User: How does an antibody grip a site made mostly of loops, where acidic side chains and exposed backbone surround a few greasy spots? The target is from myeloid/lymphoid or mixed-lineage leukemia protein 3 homolog.

Target: GSSGSSGANCAVCDSPGDLLDQFFCTTCGQHYHGMCLDIAVTPLKRAGWQCPECKVCQNCKQSGEDSKMLVCDTCDKGYHTFCLQPVMKSVPTNGWKCKNCRICISGPSSG

Starting antibody Fv: VH: QVQLLESGAELARPGASVKLSCKASGYVNRYDNAQWVRQRPGQGLEWIGAILPVLNIKRYSQKFKGKATLTADTSSSTASMQLSSLASEDSAVYYCARSHNNDEYWGQGTSVTVSS VL: DIQMTQSPSSLSASLGGKVTITCKANQDVKKYVAWYQHKPGKGPRLLIYYASTLLSGISSRFSGSGSGRDYSFSISNLEPEDAATYYCLQKGYVADTFGGGTKLEIK

Modelled complex:
């Protein structure tokens, strides 16, 4: 295949495009159009982005347990429900924001 | 080198279902996608749908929603399409393709004939 | 789904000549257009993606251009093996859409 000529092709549709309309997974190196994943592209989400396969919980650093992984609407980082304080018993149906993205109460992610 | 091994020709009655498969032999990129296209006699190509197996993301032409169901088995490198509620207009040659970063591999086509 | 209107539906041209095929989308598709060649008994073959990017290994006699809703594909210095049906394909986030195709005969 194309040996690194772009790496800009979205894995979903196999089309290139403006890199600002794409995410780049820092773990596996794949590109995805935000629209192909139904995720709005923002600078905050693109920073250090991980695709759904590579995404790990920011608290425990483990993948897996995908049904219990919350994804922040603002930064797109993952958090297992059982790793939150307080623990969440269920996944919200109407969006969710992590502690670091809940407005001005915190600065940059403490990670 | 990748080669696609397609399932064989199908004869079906109206109302039946068939499942077409497309198995890649040789090394295939973990992130390749599979797509399906058909051509009815005397007609142009019609895009049916595609699947990205690693994330199980499926895209379908509106025309084929409810008609086609795409699945993939990554352990066998096989993409499959089930066509349901077959009618005479579904008689066509069906092509599969696998691709990643513009490395595209196409099958030679599988004939489906629906006769009443 | 996007609608793609491809023209002409057929054409005939001489060896060494040049042909141009067009596709018009019913909305701005932002250069997400590919061009395919299809010969009987074989699967389709990708020639050009992102409106104008020639796939590695494809002859530079093939070219594409366009933006917005209007896209063009050309073959220069026609050779006998160029006889085929050519399709534009709009690459969408939800679904792709082929144009109606253009059958090219070399006389």
């Amino acid at each position: 295949g194309s040996s690194g000529s772009s790496g800009a092709n979205c894995a979903v549709c196999d089309s290139p495009g403006d890199l600002l309309d794409q995410f780049f997974c820092t773990t596996c190196g794949q590109h995805y159009h935000g629209m192909c994943l139904d995720i709005a592209v923002t600078p905050l989400k693109r920073a250090g982005w991980q695709c759904p396969e590579c995404k790990v919980c920011q608290n425990c650093k483990q993948s897996g347990e995908d049904s219990k992984m919350l994804v922040c609407d603002t930064c797109d980082k993952g958090y297992h429900t059982f790793c939150l304080q307080p623990v969440m018993k269920s996944v919200p149906t109407n969006g969710w924001k992590c502690k670091n993205c809940r407005i001005c109460i915190s600065g940059p992610s403490s990670g | 080198q990748v080669q696609l091994l397609e399932s064989g020709a199908e004869l079906a009655r109206p109302g039946a279902s068939v499942k077409l498969s497309c198995k890649a032999s040789g090394y295939v990129n973990r992130y390749d996608n599979a797509q399906w296209v058909r051509q009815r006699p005397g007609q142009g190509l019609e895009w049916i749908g595609a699947i990205l197996p690693v994330l199980n993301i499926k895209r379908y032409s509106q025309k084929f929603k409810g008609k086609a169901t795409l699945t993939a088995d990554t352990s066998s490198s096989t993409a499959s399409m089930q066509l349901s509620s077959l009618a005479s207009e579904d008689s066509a040659v069906y092509y599969c393709a696998r691709s990643h970063n513009n490395d595209e591999y196409w099958g030679q086509g599988t004939s489906v004939t629906v006769s009443s | 789904d996007i609608q793609m209107t491809q023209s002409p539906s057929s054409l005939s041209a001489s060896l060494g000549g040049k042909v141009t095929i067009t596709c018009k989308a019913n909305q701005d598709v932002k250069k997400y257009v590919a061009w395919y060649q299809h010969k009987p008994g074989k699967g389709p073959r990708l020639l050009i993606y992102y409106a104008s990017t020639l796939l590695s290994g494809i002859s530079s006699r093939f070219s594409g251009s366009g933006s917005g809703r209007d896209y063009s594909f050309s073959i220069s210095n026609l050779e006998p093996e160029d006889a085929a049906t050519y399709y534009c394909l709009q690459k969408g986030y939800v679904a792709d859409t082929f144009g109606g195709g253009t059958k090219l005969e070399i006389k």

Expert: It has to partner polar groups while covering the nonpolar ones. Every structure and binding effect here is predicted, not measured. Numbering runs sequentially along each chain.

User: Heavy-chain Tyr31 lies against target Cys28 and Gln30. Would proline in its place help or hurt?

Expert: Hurt, badly, in the prediction. No reliable pose emerges, perhaps because proline removes the aromatic surface and constrains the loop.

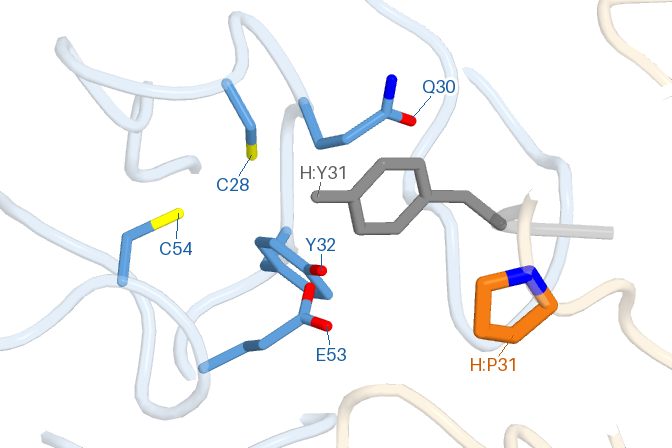
Proline (new, orange) in place of heavy-chain Tyr31 (old, gray), overlaid on the starting pose near target Cys28 and Gln30 (blue). Only one of the repeated predictions is pictured each time, with dashes for its possible hydrogen bonds; the text follows the consensus of the predictions, so the two can differ.

User: Heavy-chain Arg30 forms a salt bridge with target Glu53. Would asparagine there improve on the incumbent, our best design so far?

Expert: No, a large predicted setback, with no dependable pose. Asparagine is probably too short and neutral to hold the carboxylate.

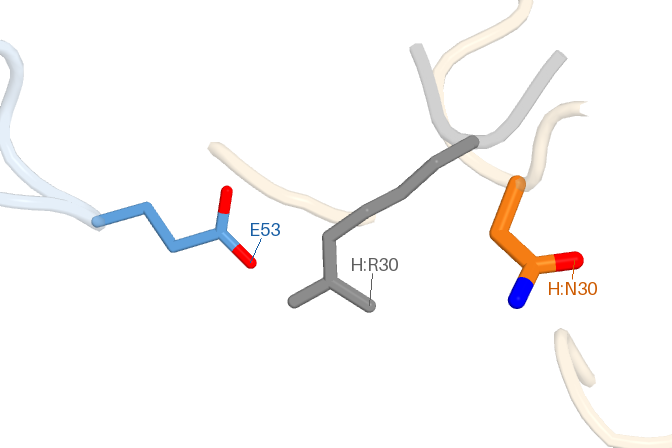
Asparagine in place of heavy-chain Arg30, overlaid near target Glu53.

User: Light-chain Lys91 rests on target Ser15. Does asparagine in its place tighten or loosen the modelled complex?

Expert: It loosens it greatly, leaving the docking uncertain. Lysine's reach and charge may both matter beside this acidic loop.

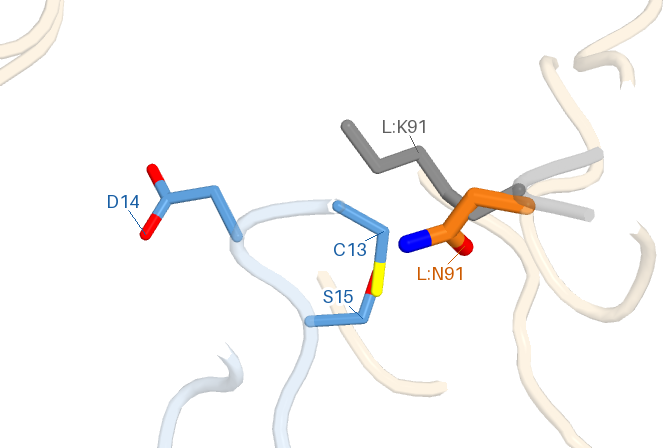
Asparagine in place of light-chain Lys91, overlaid near target Cys13, Asp14 and Ser15.

User: Take lysine in place of heavy-chain His100, which grazes target Asp14 and Gln30, glutamine in place of heavy-chain Asp103, which has no steady contact, and glutamine in place of light-chain Tyr50, which covers target Pro16. Would the grip suffer?

Expert: Yes, predicted binding weakens. Lys100 hydrogen-bonds to target Gln30, Gln103 stays free and Gln50 still covers Pro16, so the contacts don't explain the loss.

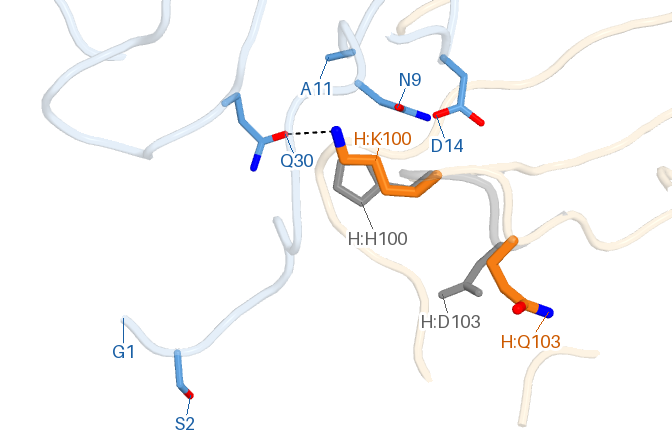
Lysine and glutamine in place of heavy-chain His100 and Asp103, with target Asp14 and Gln30.

User: Would glutamine in place of light-chain Tyr50 help or hurt alongside serines in place of heavy-chain Asp32 and Asn102? Asp32 has no steady partner, while Asn102 hydrogen-bonds to target Asn9 and, through its backbone, Asp14.

Expert: Help, by the prediction, and this becomes the incumbent. Ser102 keeps both bonds and Ser32 remains unengaged. Gln50 adds a bond to the target's Gly17 backbone, and light-chain Tyr32 now touches target Asp18. Shedding an acid near an acidic target may also contribute, but no replacement can be credited alone.

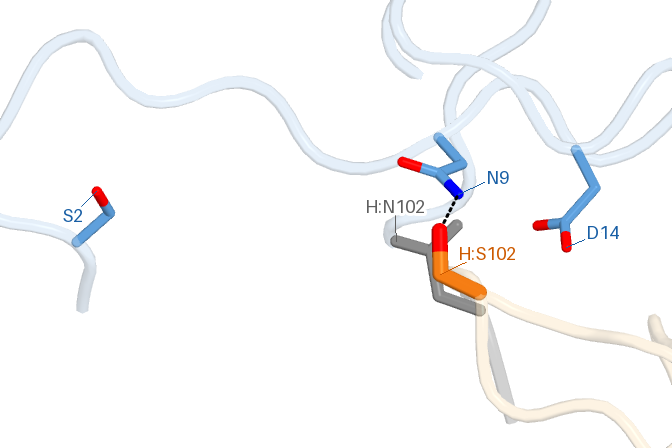
Serine in place of heavy-chain Asn102, with target Asn9 and Asp14.

User: Heavy-chain Leu52 nestles against target Ala11 and Val12. Would tyrosine there be an improvement?

Expert: No, a severe predicted setback, without a trustworthy pose. The larger ring may lack room in these surroundings.

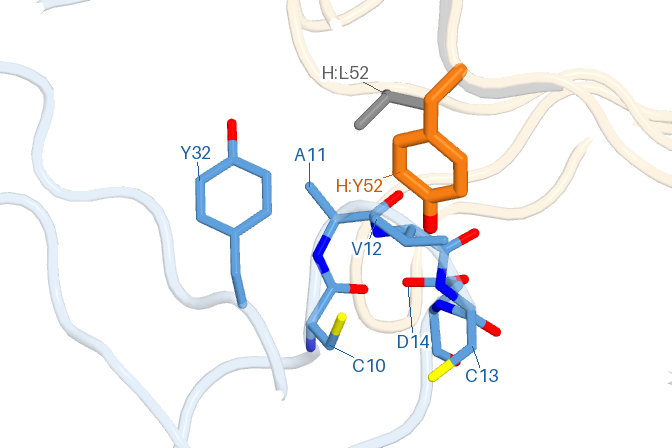
Tyrosine in place of heavy-chain Leu52, overlaid near target Ala11, Val12 and Tyr32.

User: Consider serine, glycine and valine in place of heavy-chain Tyr31, Leu52 and Leu55. The first two have the contacts already described, and Leu55 touches target Tyr32, Pro52 and Glu53. Does the modelled complex tighten or loosen?

Expert: It loosens sharply, and no convincing pose remains. Shrinking all three probably strips away too much packing surface.

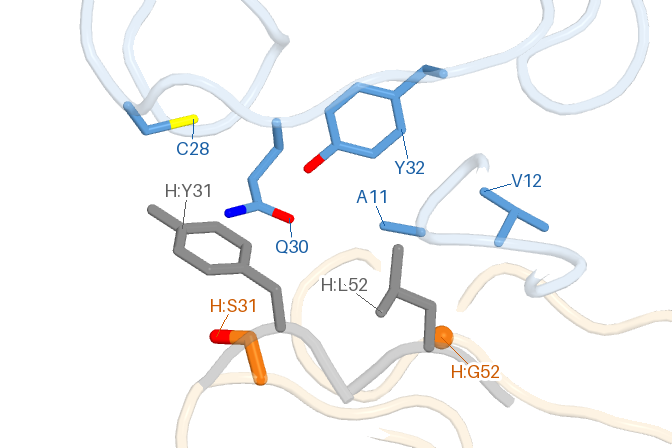
Serine and glycine in place of heavy-chain Tyr31 and Leu52, overlaid near target Ala11, Val12, Cys28 and Gln30.

User: Would histidine in place of heavy-chain Tyr31, with aspartate in place of light-chain Tyr32, hurt the grip? The latter tyrosine leans on target Gly17 and Asp18 and bonds to Asp18's backbone.

Expert: No, predicted binding improves, and both are carried forward. His31 keeps the packing on target Cys28 and Gln30, suggesting a smaller ring suffices. Light-chain Asp32 hydrogen-bonds to target Ser15, and light-chain Tyr93 gains a bond to target Asp21. Either replacement could be responsible.

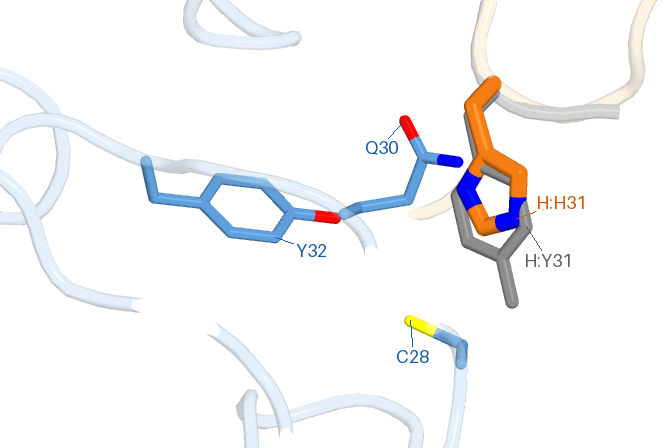
Histidine in place of heavy-chain Tyr31, with target Cys28, Gln30 and Tyr32.

User: Heavy-chain Asn33 bonds to the target's Val12 backbone, and light-chain Gln50 holds target Pro16 and Gly17. Would aspartate and glutamate, respectively, help or hurt?

Expert: Hurt, heavily, with no credible pose predicted. Carboxylates cannot donate hydrogen bonds as amides do, and the acidic target may repel them.

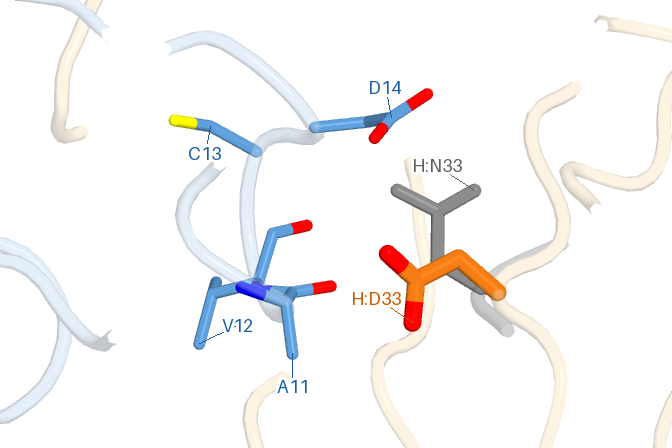
Aspartate in place of heavy-chain Asn33, overlaid near target Val12 and Asp14.

User: Would glutamate in place of heavy-chain Leu52, with aspartate in place of heavy-chain Asn101, beat the incumbent? Leu52 covers target Ala11 and Val12, while Asn101 bonds to the target's Asn9 backbone and, through its own backbone, Asp14.

Expert: No, a major predicted setback. Glu52 still meets Ala11 and Val12, probably a poor home for a charge. Asp101 keeps the backbone bond but loses target Asn9 and brings like charge close to target Asp14. Several light-chain contacts also disappear.

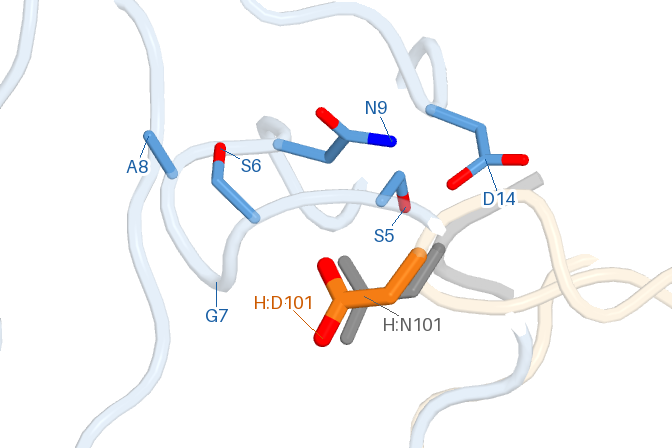
Aspartate in place of heavy-chain Asn101, with target Gly7, Asn9 and Asp14.

User: Heavy-chain Ser102 bonds to target Asn9 and Asp14, and light-chain Gln50 to target Gly17. Do glycine and tyrosine, respectively, tighten or loosen the modelled complex?

Expert: They loosen it. Tyr50 keeps the contacts with target Pro16 and Gly17, whereas Gly102 retains only the backbone bond to Asp14. The missing Asn9 bond is a plausible cause, though not isolated.

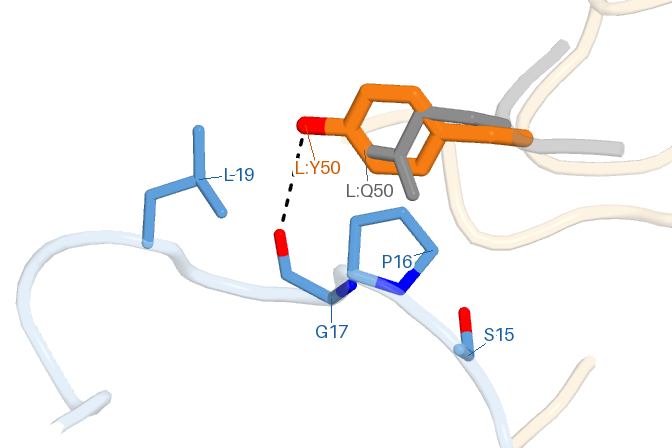
Tyrosine in place of light-chain Gln50, with target Pro16 and Gly17.

User: Would the grip suffer with threonine in place of heavy-chain Asn101, that partner of target Asn9 and Asp14, and arginine in place of light-chain Lys30, which brushes target Asp18?

Expert: Yes, predicted binding weakens. Arg30 gains a salt bridge to Asp18, but Thr101 loses the Asn9 bond. Light-chain contacts with target Pro16, Gly17 and Asp21 also slip, and one to Ser15 appears. The losses seem to outweigh the gains.

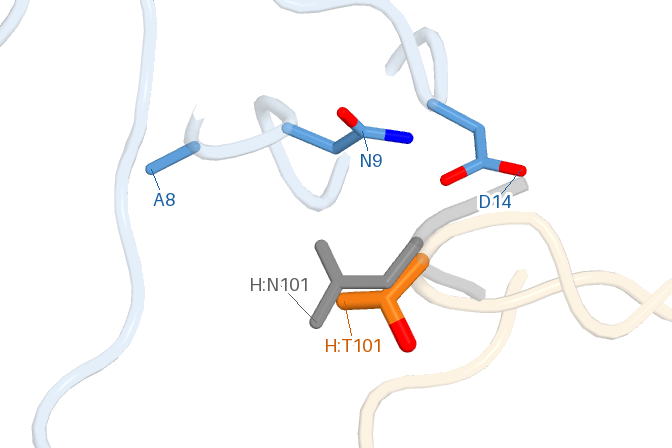
Threonine in place of heavy-chain Asn101, with target Asn9 and Asp14.

User: In the present incumbent, heavy-chain Leu52 still touches target Ala11 and Val12. Would tyrosine in its place help or hurt?

Expert: Help, according to the prediction, giving a new incumbent. The ring keeps both contacts, and also packs against and hydrogen-bonds to target Tyr32. Heavy-chain His31 lets go of target Cys28. Since this replacement fared badly earlier, only heavy-chain 31 and light-chain 32 have changed. Perhaps the smaller histidine leaves room, though that is an inference.

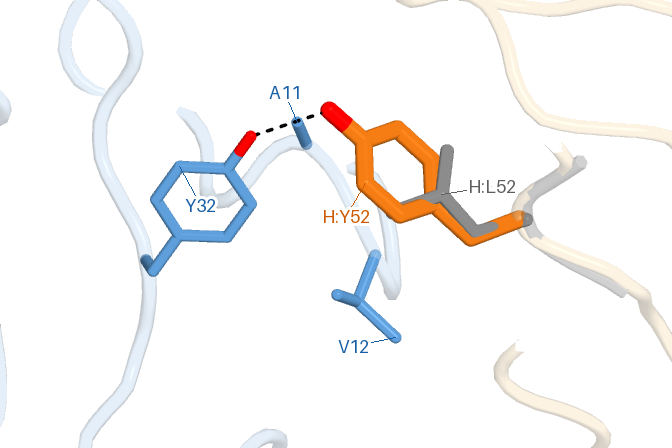
Tyrosine in place of heavy-chain Leu52, with target Ala11, Val12 and Tyr32.

User: Heavy-chain Glu104 sits near the like-charged target Asp14, and light-chain Val94 has no steady contact. Would glutamine and threonine, respectively, be an improvement?

Expert: No, the predicted change is lateral, so the incumbent stays. The like-charge pairing goes, but neither new residue engages the target.

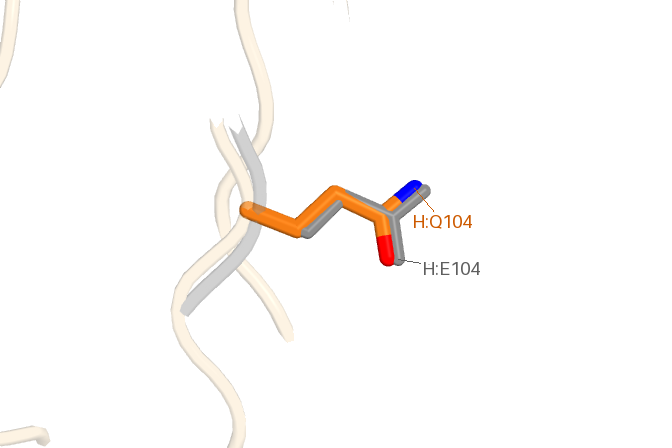
Glutamine in place of heavy-chain Glu104, with no target residue near enough to draw.

User: Does glutamine in place of heavy-chain Glu104 alone tighten or loosen the modelled complex?

Expert: Neither; it is about unchanged, and the replacement is not kept. Glutamine finds no partner, and the repulsion from target Asp14 apparently costs little.

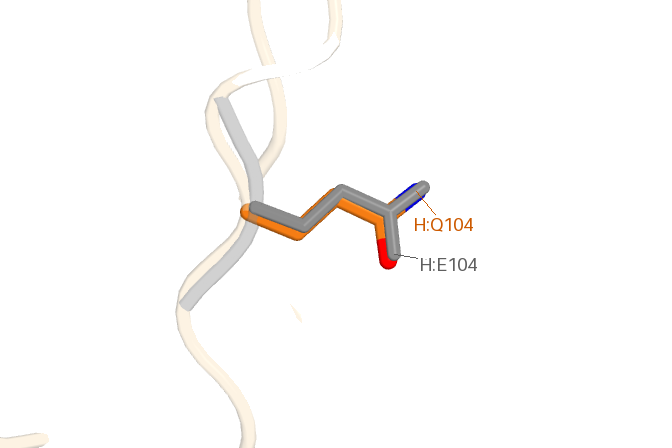
Glutamine alone in place of heavy-chain Glu104, with no target residue in range.

User: Would serine in place of heavy-chain Asn33, which bonds to the target's Val12 backbone, hurt the grip alongside phenylalanine in place of light-chain Leu54, which has no steady contact?

Expert: Yes, predicted binding weakens greatly. Ser33 only skims target Val12 and Asp14, Phe54 stays unengaged, and light-chain Tyr93 loses its bond to target Asp21. Serine is probably too short, though the phenylalanine may contribute.

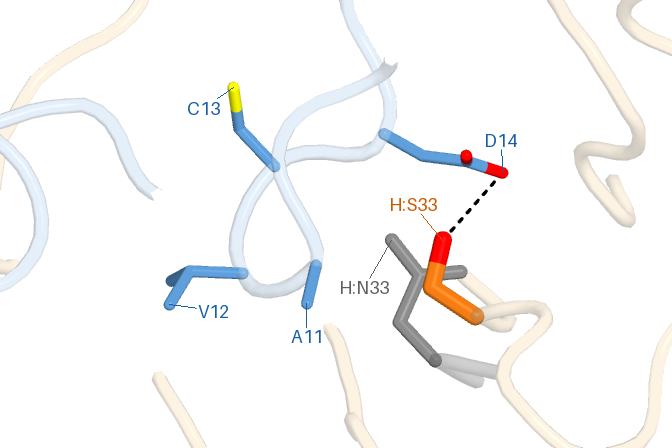
Serine in place of heavy-chain Asn33, with target Val12 and Asp14.

User: Which design comes out best?

Expert: The variant with heavy-chain His31, Ser32, Tyr52 and Ser102 and light-chain Asp32 and Gln50. It is predicted to bind far better than the start, with a confidently modelled interface.

Final sequence: VH: QVQLLESGAELARPGASVKLSCKASGYVNRHSNAQWVRQRPGQGLEWIGAIYPVLNIKRYSQKFKGKATLTADTSSSTASMQLSSLASEDSAVYYCARSHNSDEYWGQGTSVTVSS VL: DIQMTQSPSSLSASLGGKVTITCKANQDVKKDVAWYQHKPGKGPRLLIYQASTLLSGISSRFSGSGSGRDYSFSISNLEPEDAATYYCLQKGYVADTFGGGTKLEIK

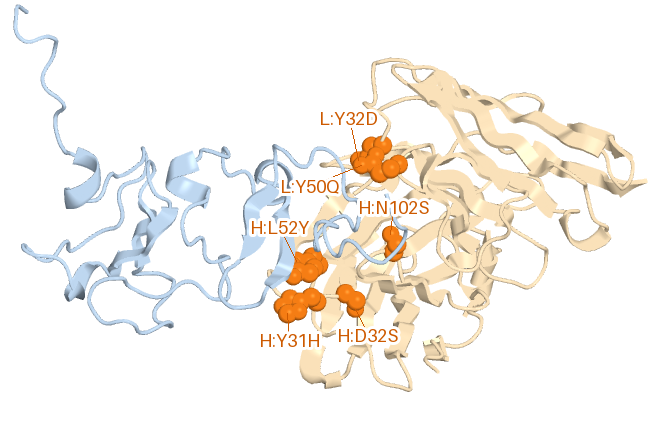
The final complex, target pale blue and binder pale orange, with changed side chains as orange spheres.

User: What does this target want from a binder?

Expert: On the heavy chain, the predictions favor Arg30 against target Glu53, a ring at 31 against Gln30, and substantial side chains at 52 and 55 over Ala11, Val12, Tyr32 and Pro52. Tyrosine at 52 wins only with heavy-chain His31 and light-chain Asp32 present. Neutral hydrogen bonders, heavy-chain Asn33, Asn101 and Ser102, suit the target loop from Asn9 to Asp14.

On the light chain, they favor long, basic Lys91 by target Cys13 and Ser15, and a neutral donor at 50 for Gly17. Asp32 bonds to target Ser15, while Tyr93 covers target His33, Met35 and Cys36.

They disfavor proline at heavy-chain 31 and shrinking the main contact residues together. Variants with acids at heavy-chain 33, 52 or 101 or light-chain 50 also fare badly, though those were tried only in pairs. Charge seems to matter by location, since neutralizing heavy-chain Glu104 brings no predicted gain.